Interviewer: What is the target, and which site matters here?

Designer: It is a thioesterase domain-containing protein from Actinomycetota. The site takes in its N-terminal stretch, a strand, a helix with its following loop, and the C-terminal tail. All structures and binding changes here come from computer predictions rather than laboratory measurements.

Interviewer: The target sequence is: MTDMVTSGLDATLGFDYSTISGDGSVASFEAGAVHHQPYGIVHGGTYCALVESLASVSAAKWLQDKGLPASVVGVNNSTDFLKAVRSGRVTGRAVPIHRGRSQQLWQVDITDADDRLVAQGRVRLQNLDNRPS

The starting minibinder, 93 residues long, is: GEVELRLTIPVPVDVTDAEIKGLRGSLMVVGLEAKAAHKPKIRLRLTLDSDPDDPDRPPEVHAVFTVTADSEAAARRTADDIEARARAAGIID

In silico complex, binder last:
């Protein structure tokens, strides 16, 4: 069995977590060529990935804080793209909407270096039950 | 510099795949917290150590964090932080 903590899409996109919290995590990246779509602005998919990451990490941390298995899966990601960004620091902040027994709903607000809202998303996650059958 | 941290976690004989996934999730959160604090490279590898031919040997999960940082001292500090966080989360005694 092989697993990774710091590989995959988050690592490729350079997401740096400054806060990991079950009440809302914070992560950022420095927008550059890897994030760009062909016209030189940050690809909408980059925002979707950051939204998904922040929601998933925050949801898992909340479960861990409650003494539950920290295993979740995203089942919907709906992200709006509001302003173009070429470069500079991009920061996402997660806020819980609902943290339930079976599912969680998280909102993520993404801001540019001037604190302007550039994207906003919501992720619904399923908490994975690890009880034996 | 590179440091390996090995955590040995006893598990029930009838541990399920879902329970292993939950344990992996908890260890991934611990690793991400340490990465946020120190910015190292961290790999996590889990193996289930069980012997179906020896039912008296309790199964264990071996969780190996490989930490790479600018110096061995920096890697060691991160590994110590991972271990402390794993203990605080109740993953190890």

What is the predicted binding consequence of R43H with L46Y, in the binder's second strand?

Designer: Neither original residue has assignable contacts, since the starting design has no reliable placement on the target. Predicted consequence: none. The variant is also unplaced, and the start remains the reference, the best design so far, on which each variant is built.

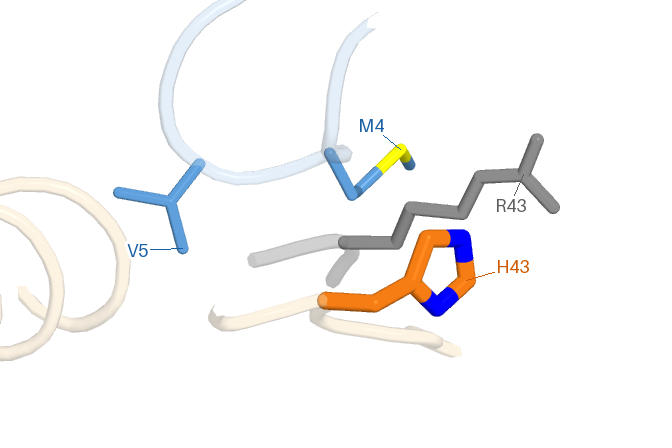
R43H near target M4 and V5, with the old side chain gray, the new one orange and target residues blue. Only one of the repeated predictions is pictured each time, with dashes for its possible hydrogen bonds; a bond that most other predictions lack is treated as absent in the text.

Interviewer: Are L32D in the binder's first helix and L44G in its second strand predicted to strengthen or weaken binding?

Designer: To weaken it. There is no dependable pose to interpret, though losing two leucines may cost hydrophobic packing.

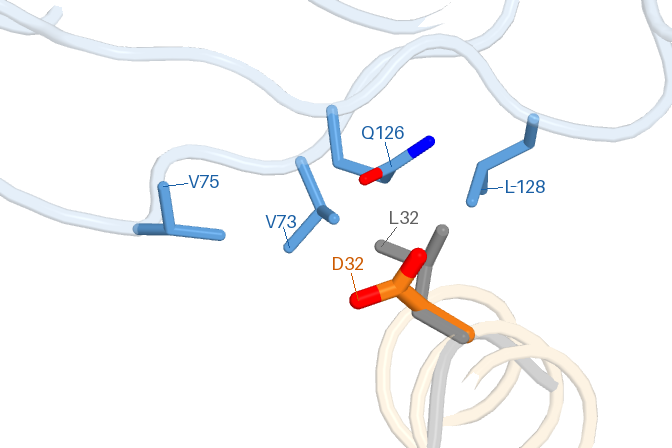
L32D near target V73, V75, Q126 and L128, with the old binder overlaid on the new pose.

Interviewer: A36M, in the first helix, would impair recognition of the target. True?

Designer: Not true; predicted recognition stays steady. The longer side chain leaves the placement unresolved.

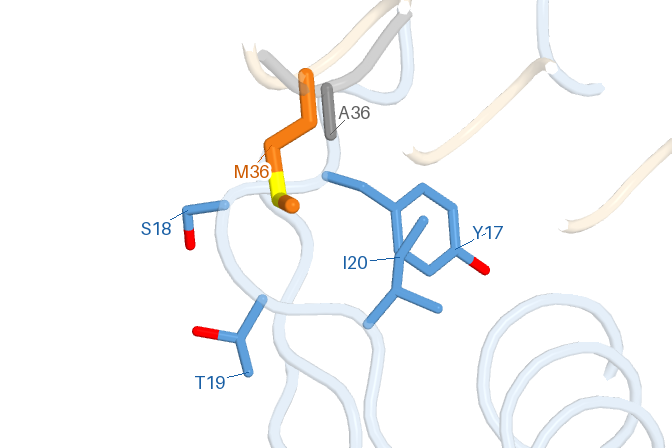
A36M near target Y17, S18, T19 and I20.

Interviewer: Does R24L in the first helix, with R43M in the second strand, help or hurt?

Designer: Neither, as modelled. Both hydrophobic replacements lack consistent target contacts, which may be why.

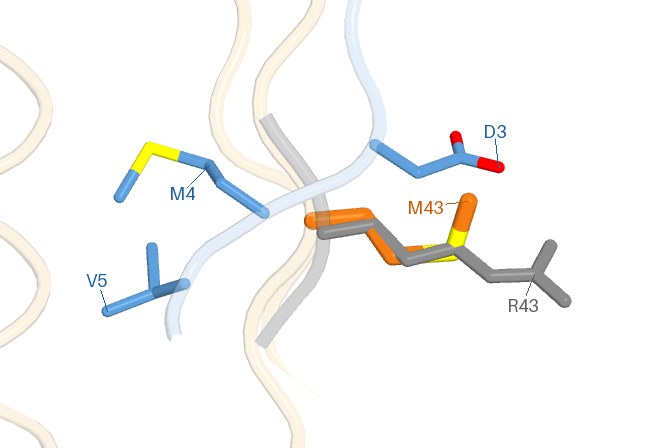
R43M near target D3, M4 and V5.

Interviewer: After G31W and K35S in the first helix, does predicted binding go down?

Designer: No, it stays level. The binder's position is still too uncertain to say what either touches.

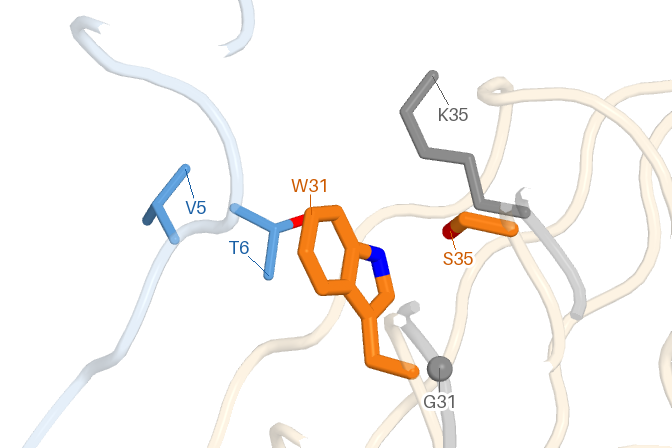
G31W and K35S near target V5 and T6.

Interviewer: What verdict describes the predicted effect of S26V in the first helix with K39Q in the following loop?

Designer: Decline. The pair removes a hydroxyl and a positive charge, but no trustworthy contacts explain the result.

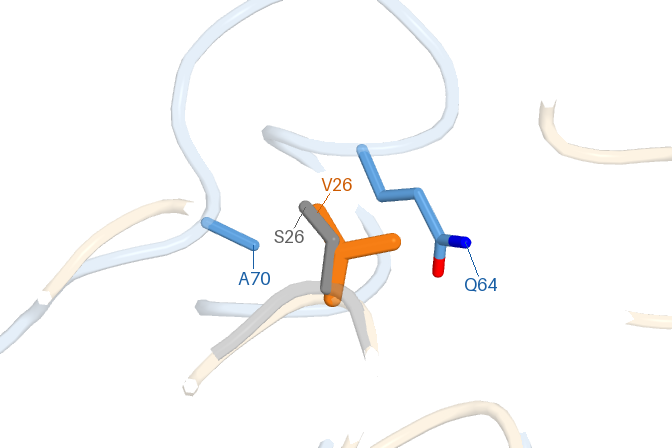
S26V near target Q64 and A70.

Interviewer: Is G25S, in the first helix, expected to strengthen or weaken binding?

Designer: Expected to strengthen it, so this becomes the reference. The binder now has a defined pose, with S25 resting against target A70 and S71 and hydrogen bonding to S71. The hydroxyl may anchor it to that loop, and replacing glycine may also steady the helix.

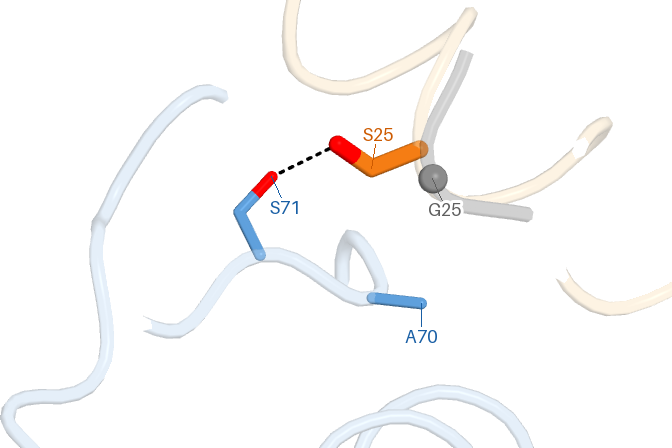
G25S near target A70 and S71.

Interviewer: Binder V29, a helical turn along, lies against A60, K61 and Q64 of the target helix. V29I would impair recognition. True?

Designer: Not true; modelled recognition holds steady, so valine stays. Isoleucine meets the same residues, suggesting room for its extra carbon. Binder L32 gains contact with target I20 and V57, without evident benefit.

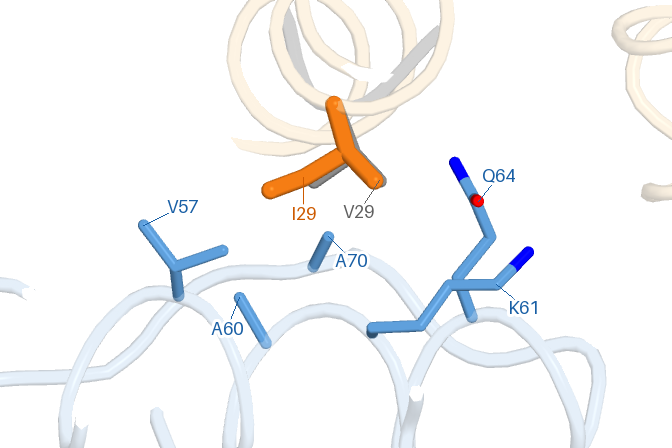
V29I near target V57, A60, K61, Q64 and A70.

Interviewer: In the first helix, K21 grazes target S71 and M28 sits against target V5. Does K21E with M28R help or hurt?

Designer: It helps predicted binding, and both carry forward. E21 has no lasting contact, and binder S25 loses its hydrogen bond to S71, but R28 hydrogen bonds to the backbone of V5. Arginine's ability to donate that bond may explain the gain, though this variant cannot separate the mutations.

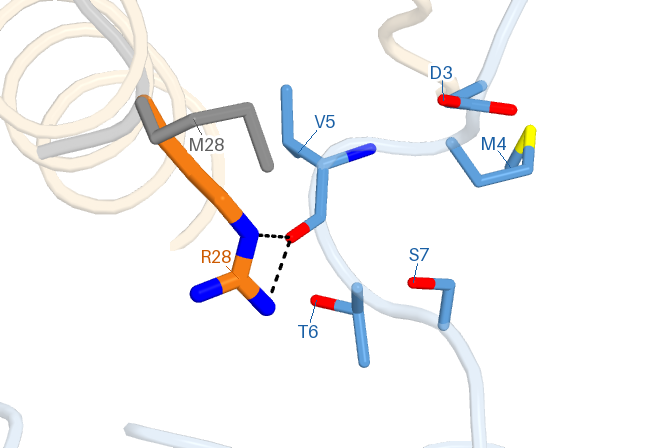
M28R near target D3 through S7.

Interviewer: With R28 holding that backbone and V29 against the target helix, does binding go down after R28W and V29S?

Designer: Yes, predicted binding falls sharply, and the pose becomes unreliable. Tryptophan may not reproduce arginine's bond, while serine offers less nonpolar surface than valine. Either or both could be responsible.

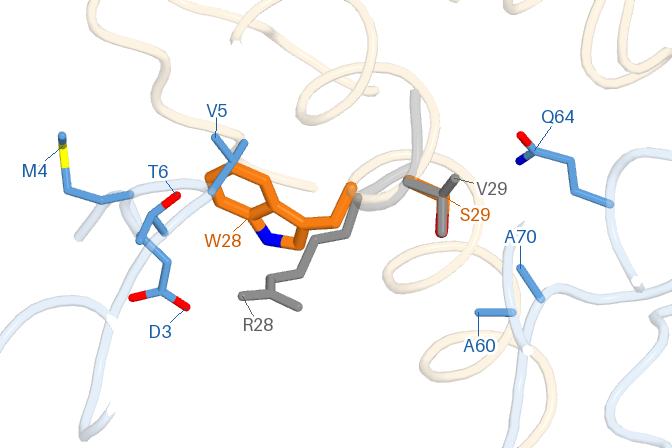
R28W and V29S overlaid on the earlier pose, near target V5, A60, Q64 and A70.

Interviewer: Binder K35 touches target T6, and binder L44 shares a backbone hydrogen bond with target D3. The prediction for K35N with L44P?

Designer: Decline, and a large one, with no credible placement left. Proline lacks an amide hydrogen and fits strands poorly, so it plausibly disrupts the backbone pairing. Shortening K35 may contribute.

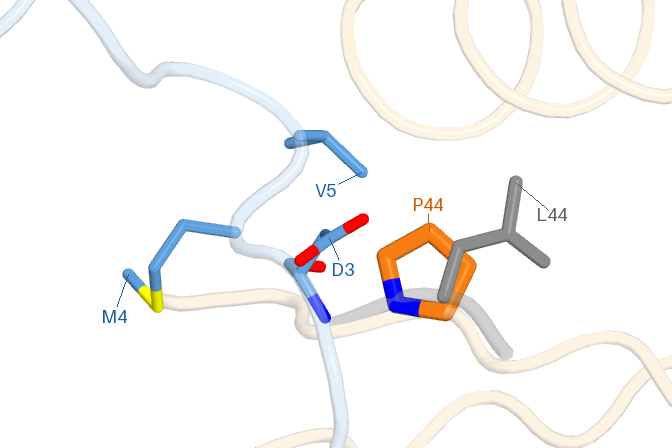
L44P overlaid on the earlier pose, near target D3, M4 and V5.

Interviewer: K41, in the loop before the binder's second strand, leans on target M4. Is K41P predicted to strengthen or weaken binding?

Designer: To strengthen it, giving a new reference. Proline only brushes M4. Binder S25 regains its hydrogen bond to target S71, while binder E19 loses contact with target N130. Those contacts offer no clear explanation; perhaps a stiffer loop positions the strand for pairing.

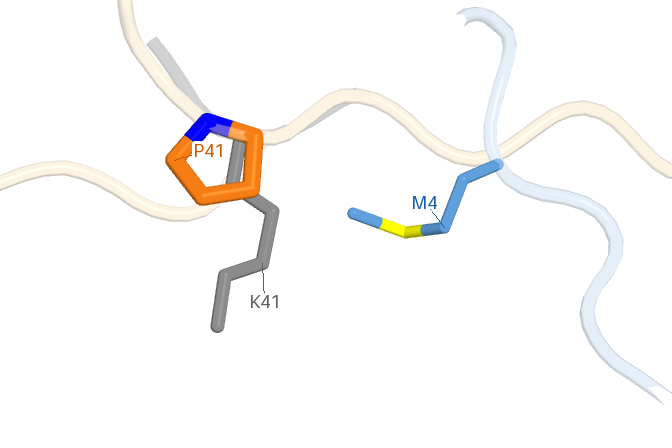
K41P near target M4.

Interviewer: In the first helix, A18 has no regular target partner, while E33 contacts target I20 and K61, forming a salt bridge with the lysine. A18G with E33D would impair recognition. True?

Designer: True, predicted recognition is impaired. The shorter aspartate keeps the salt bridge but loses the packing, and binder K35 leaves target T6. The G18 backbone bonds to target N130 and binder V29 reaches target A70, apparently without compensating. Lost reach or a helix loosened by glycine could be the cause.

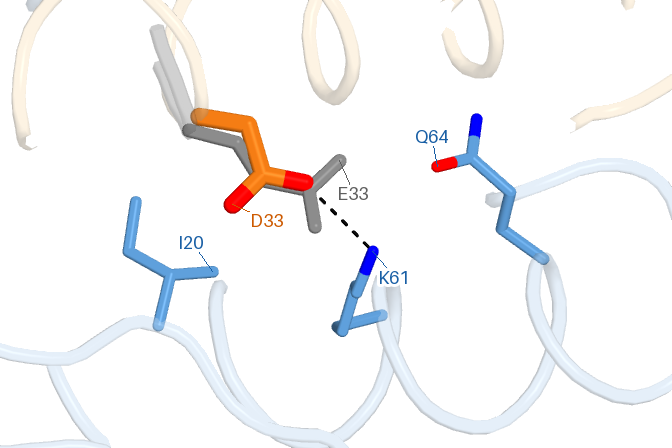
E33D near target I20, K61 and Q64.

Interviewer: Binder L32 nestles against target V5 and T6. Does L32F help or hurt?

Designer: It hurts predicted binding badly. Phenylalanine keeps T6 and reaches target Y17, I20 and V57, but loses V5. Binder A18 and E19 gain contact with target N130, and R28 bonds to the backbone of target M4, while binder R43 loses target D3. The ring may shift the binder out of its fit along the target's N-terminal stretch, despite the added contacts.

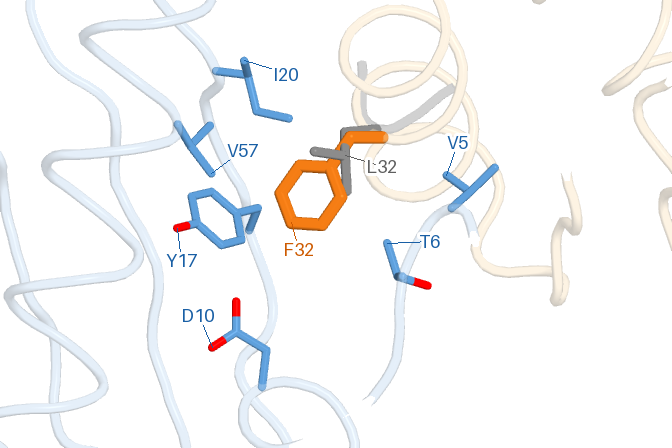
L32F near target V5, T6, Y17, I20 and V57.

Interviewer: Binder loop residue P40 has no persistent target contact, and A89 in the second helix touches target Q64. After P40G and A89S, does predicted binding go down?

Designer: No, it goes up, and both join the reference. G40 still has no stable partner and S89 still touches Q64, so contacts do not explain it. Glycine might relax the loop beside P41, or serine might suit the polar glutamine.

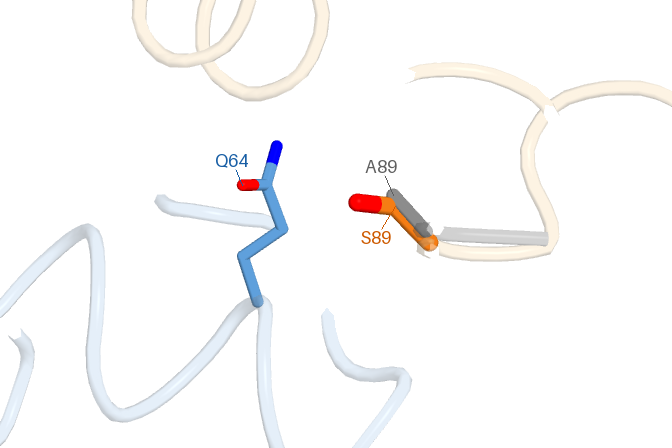
A89S near target Q64.

Interviewer: V30, in the first helix, only skims target Q64. A verdict on the predicted effect of V30N?

Designer: Decline, a steep one, leaving no dependable pose. Such a light contact hardly accounts for that. Valine may support the binder's own hydrophobic packing, which polar asparagine would disturb.

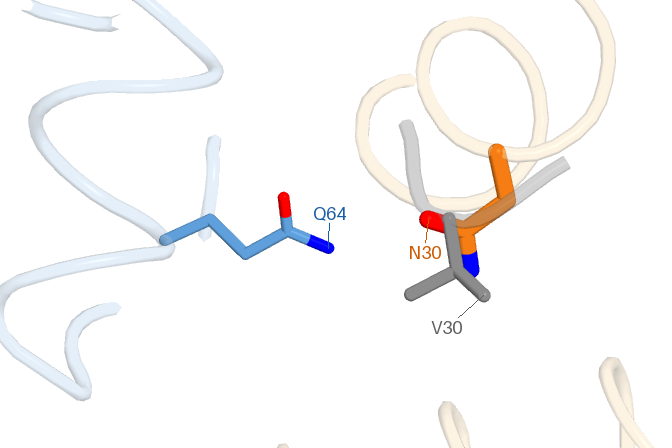
V30N near target Q64.

Interviewer: In the reference, R28 both lies against target V5 and bonds to its backbone. Is R28I predicted to strengthen or weaken binding?

Designer: To weaken it. Isoleucine's side chain cannot make that bond and scarcely reaches V5. Binder K35 also loses V5, and R43 loses target D3. This single mutation suggests that arginine's length and hydrogen bonding help secure the whole stretch.

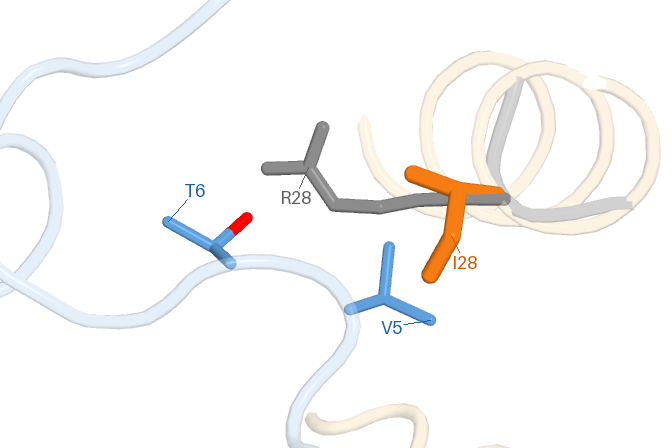
R28I near target V5 and T6.

Interviewer: Which design is best overall?

Designer: The one carrying K21E, G25S, M28R, P40G, K41P and A89S. Its predicted binding is far better than the start's, with a confidently modelled interface.

Its sequence is: GEVELRLTIPVPVDVTDAEIEGLRSSLRVVGLEAKAAHKGPIRLRLTLDSDPDDPDRPPEVHAVFTVTADSEAAARRTADDIEARARASGIID

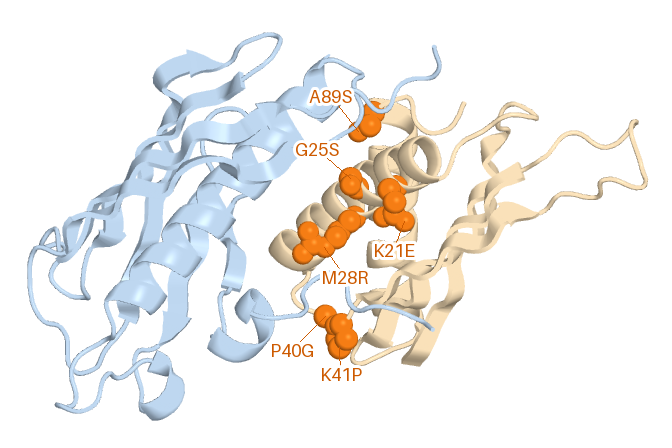
The final complex, with the target pale blue, the binder pale orange and side chains that differ from the start as orange spheres.

Interviewer: What does this target want from a binder?

Designer: The predictions favor a strand paired with the target's N-terminal stretch, with backbone hydrogen bonds from binder I42 to target V5 and from L44 to target D3. Binder R43 lies along target T2, D3 and M4. Around V5, they favor a long hydrogen bond donor at binder position 28 and leucine at 32, with K35 alongside.

At the target helix, they favor a branched nonpolar residue at binder 29, against K61 and Q64, and probably glutamate at 33, long enough to pack on target I20 while pairing with K61. Serine is preferred to glycine at binder 25, although in the final model it is S26 that bonds to target Q64 and A70. Proline suits binder 41, and G40 and S89 are supported only as a pair. Binder K39 forms a salt bridge with target D16, A36 meets target Y17, and E19 meets target R131 and P132.

The predictions argue against phenylalanine at binder 32, asparagine at 30 and isoleucine at 28. Paired mutations also cast doubt on proline or glycine at 44, tryptophan at 28, serine at 29 and aspartate at 33.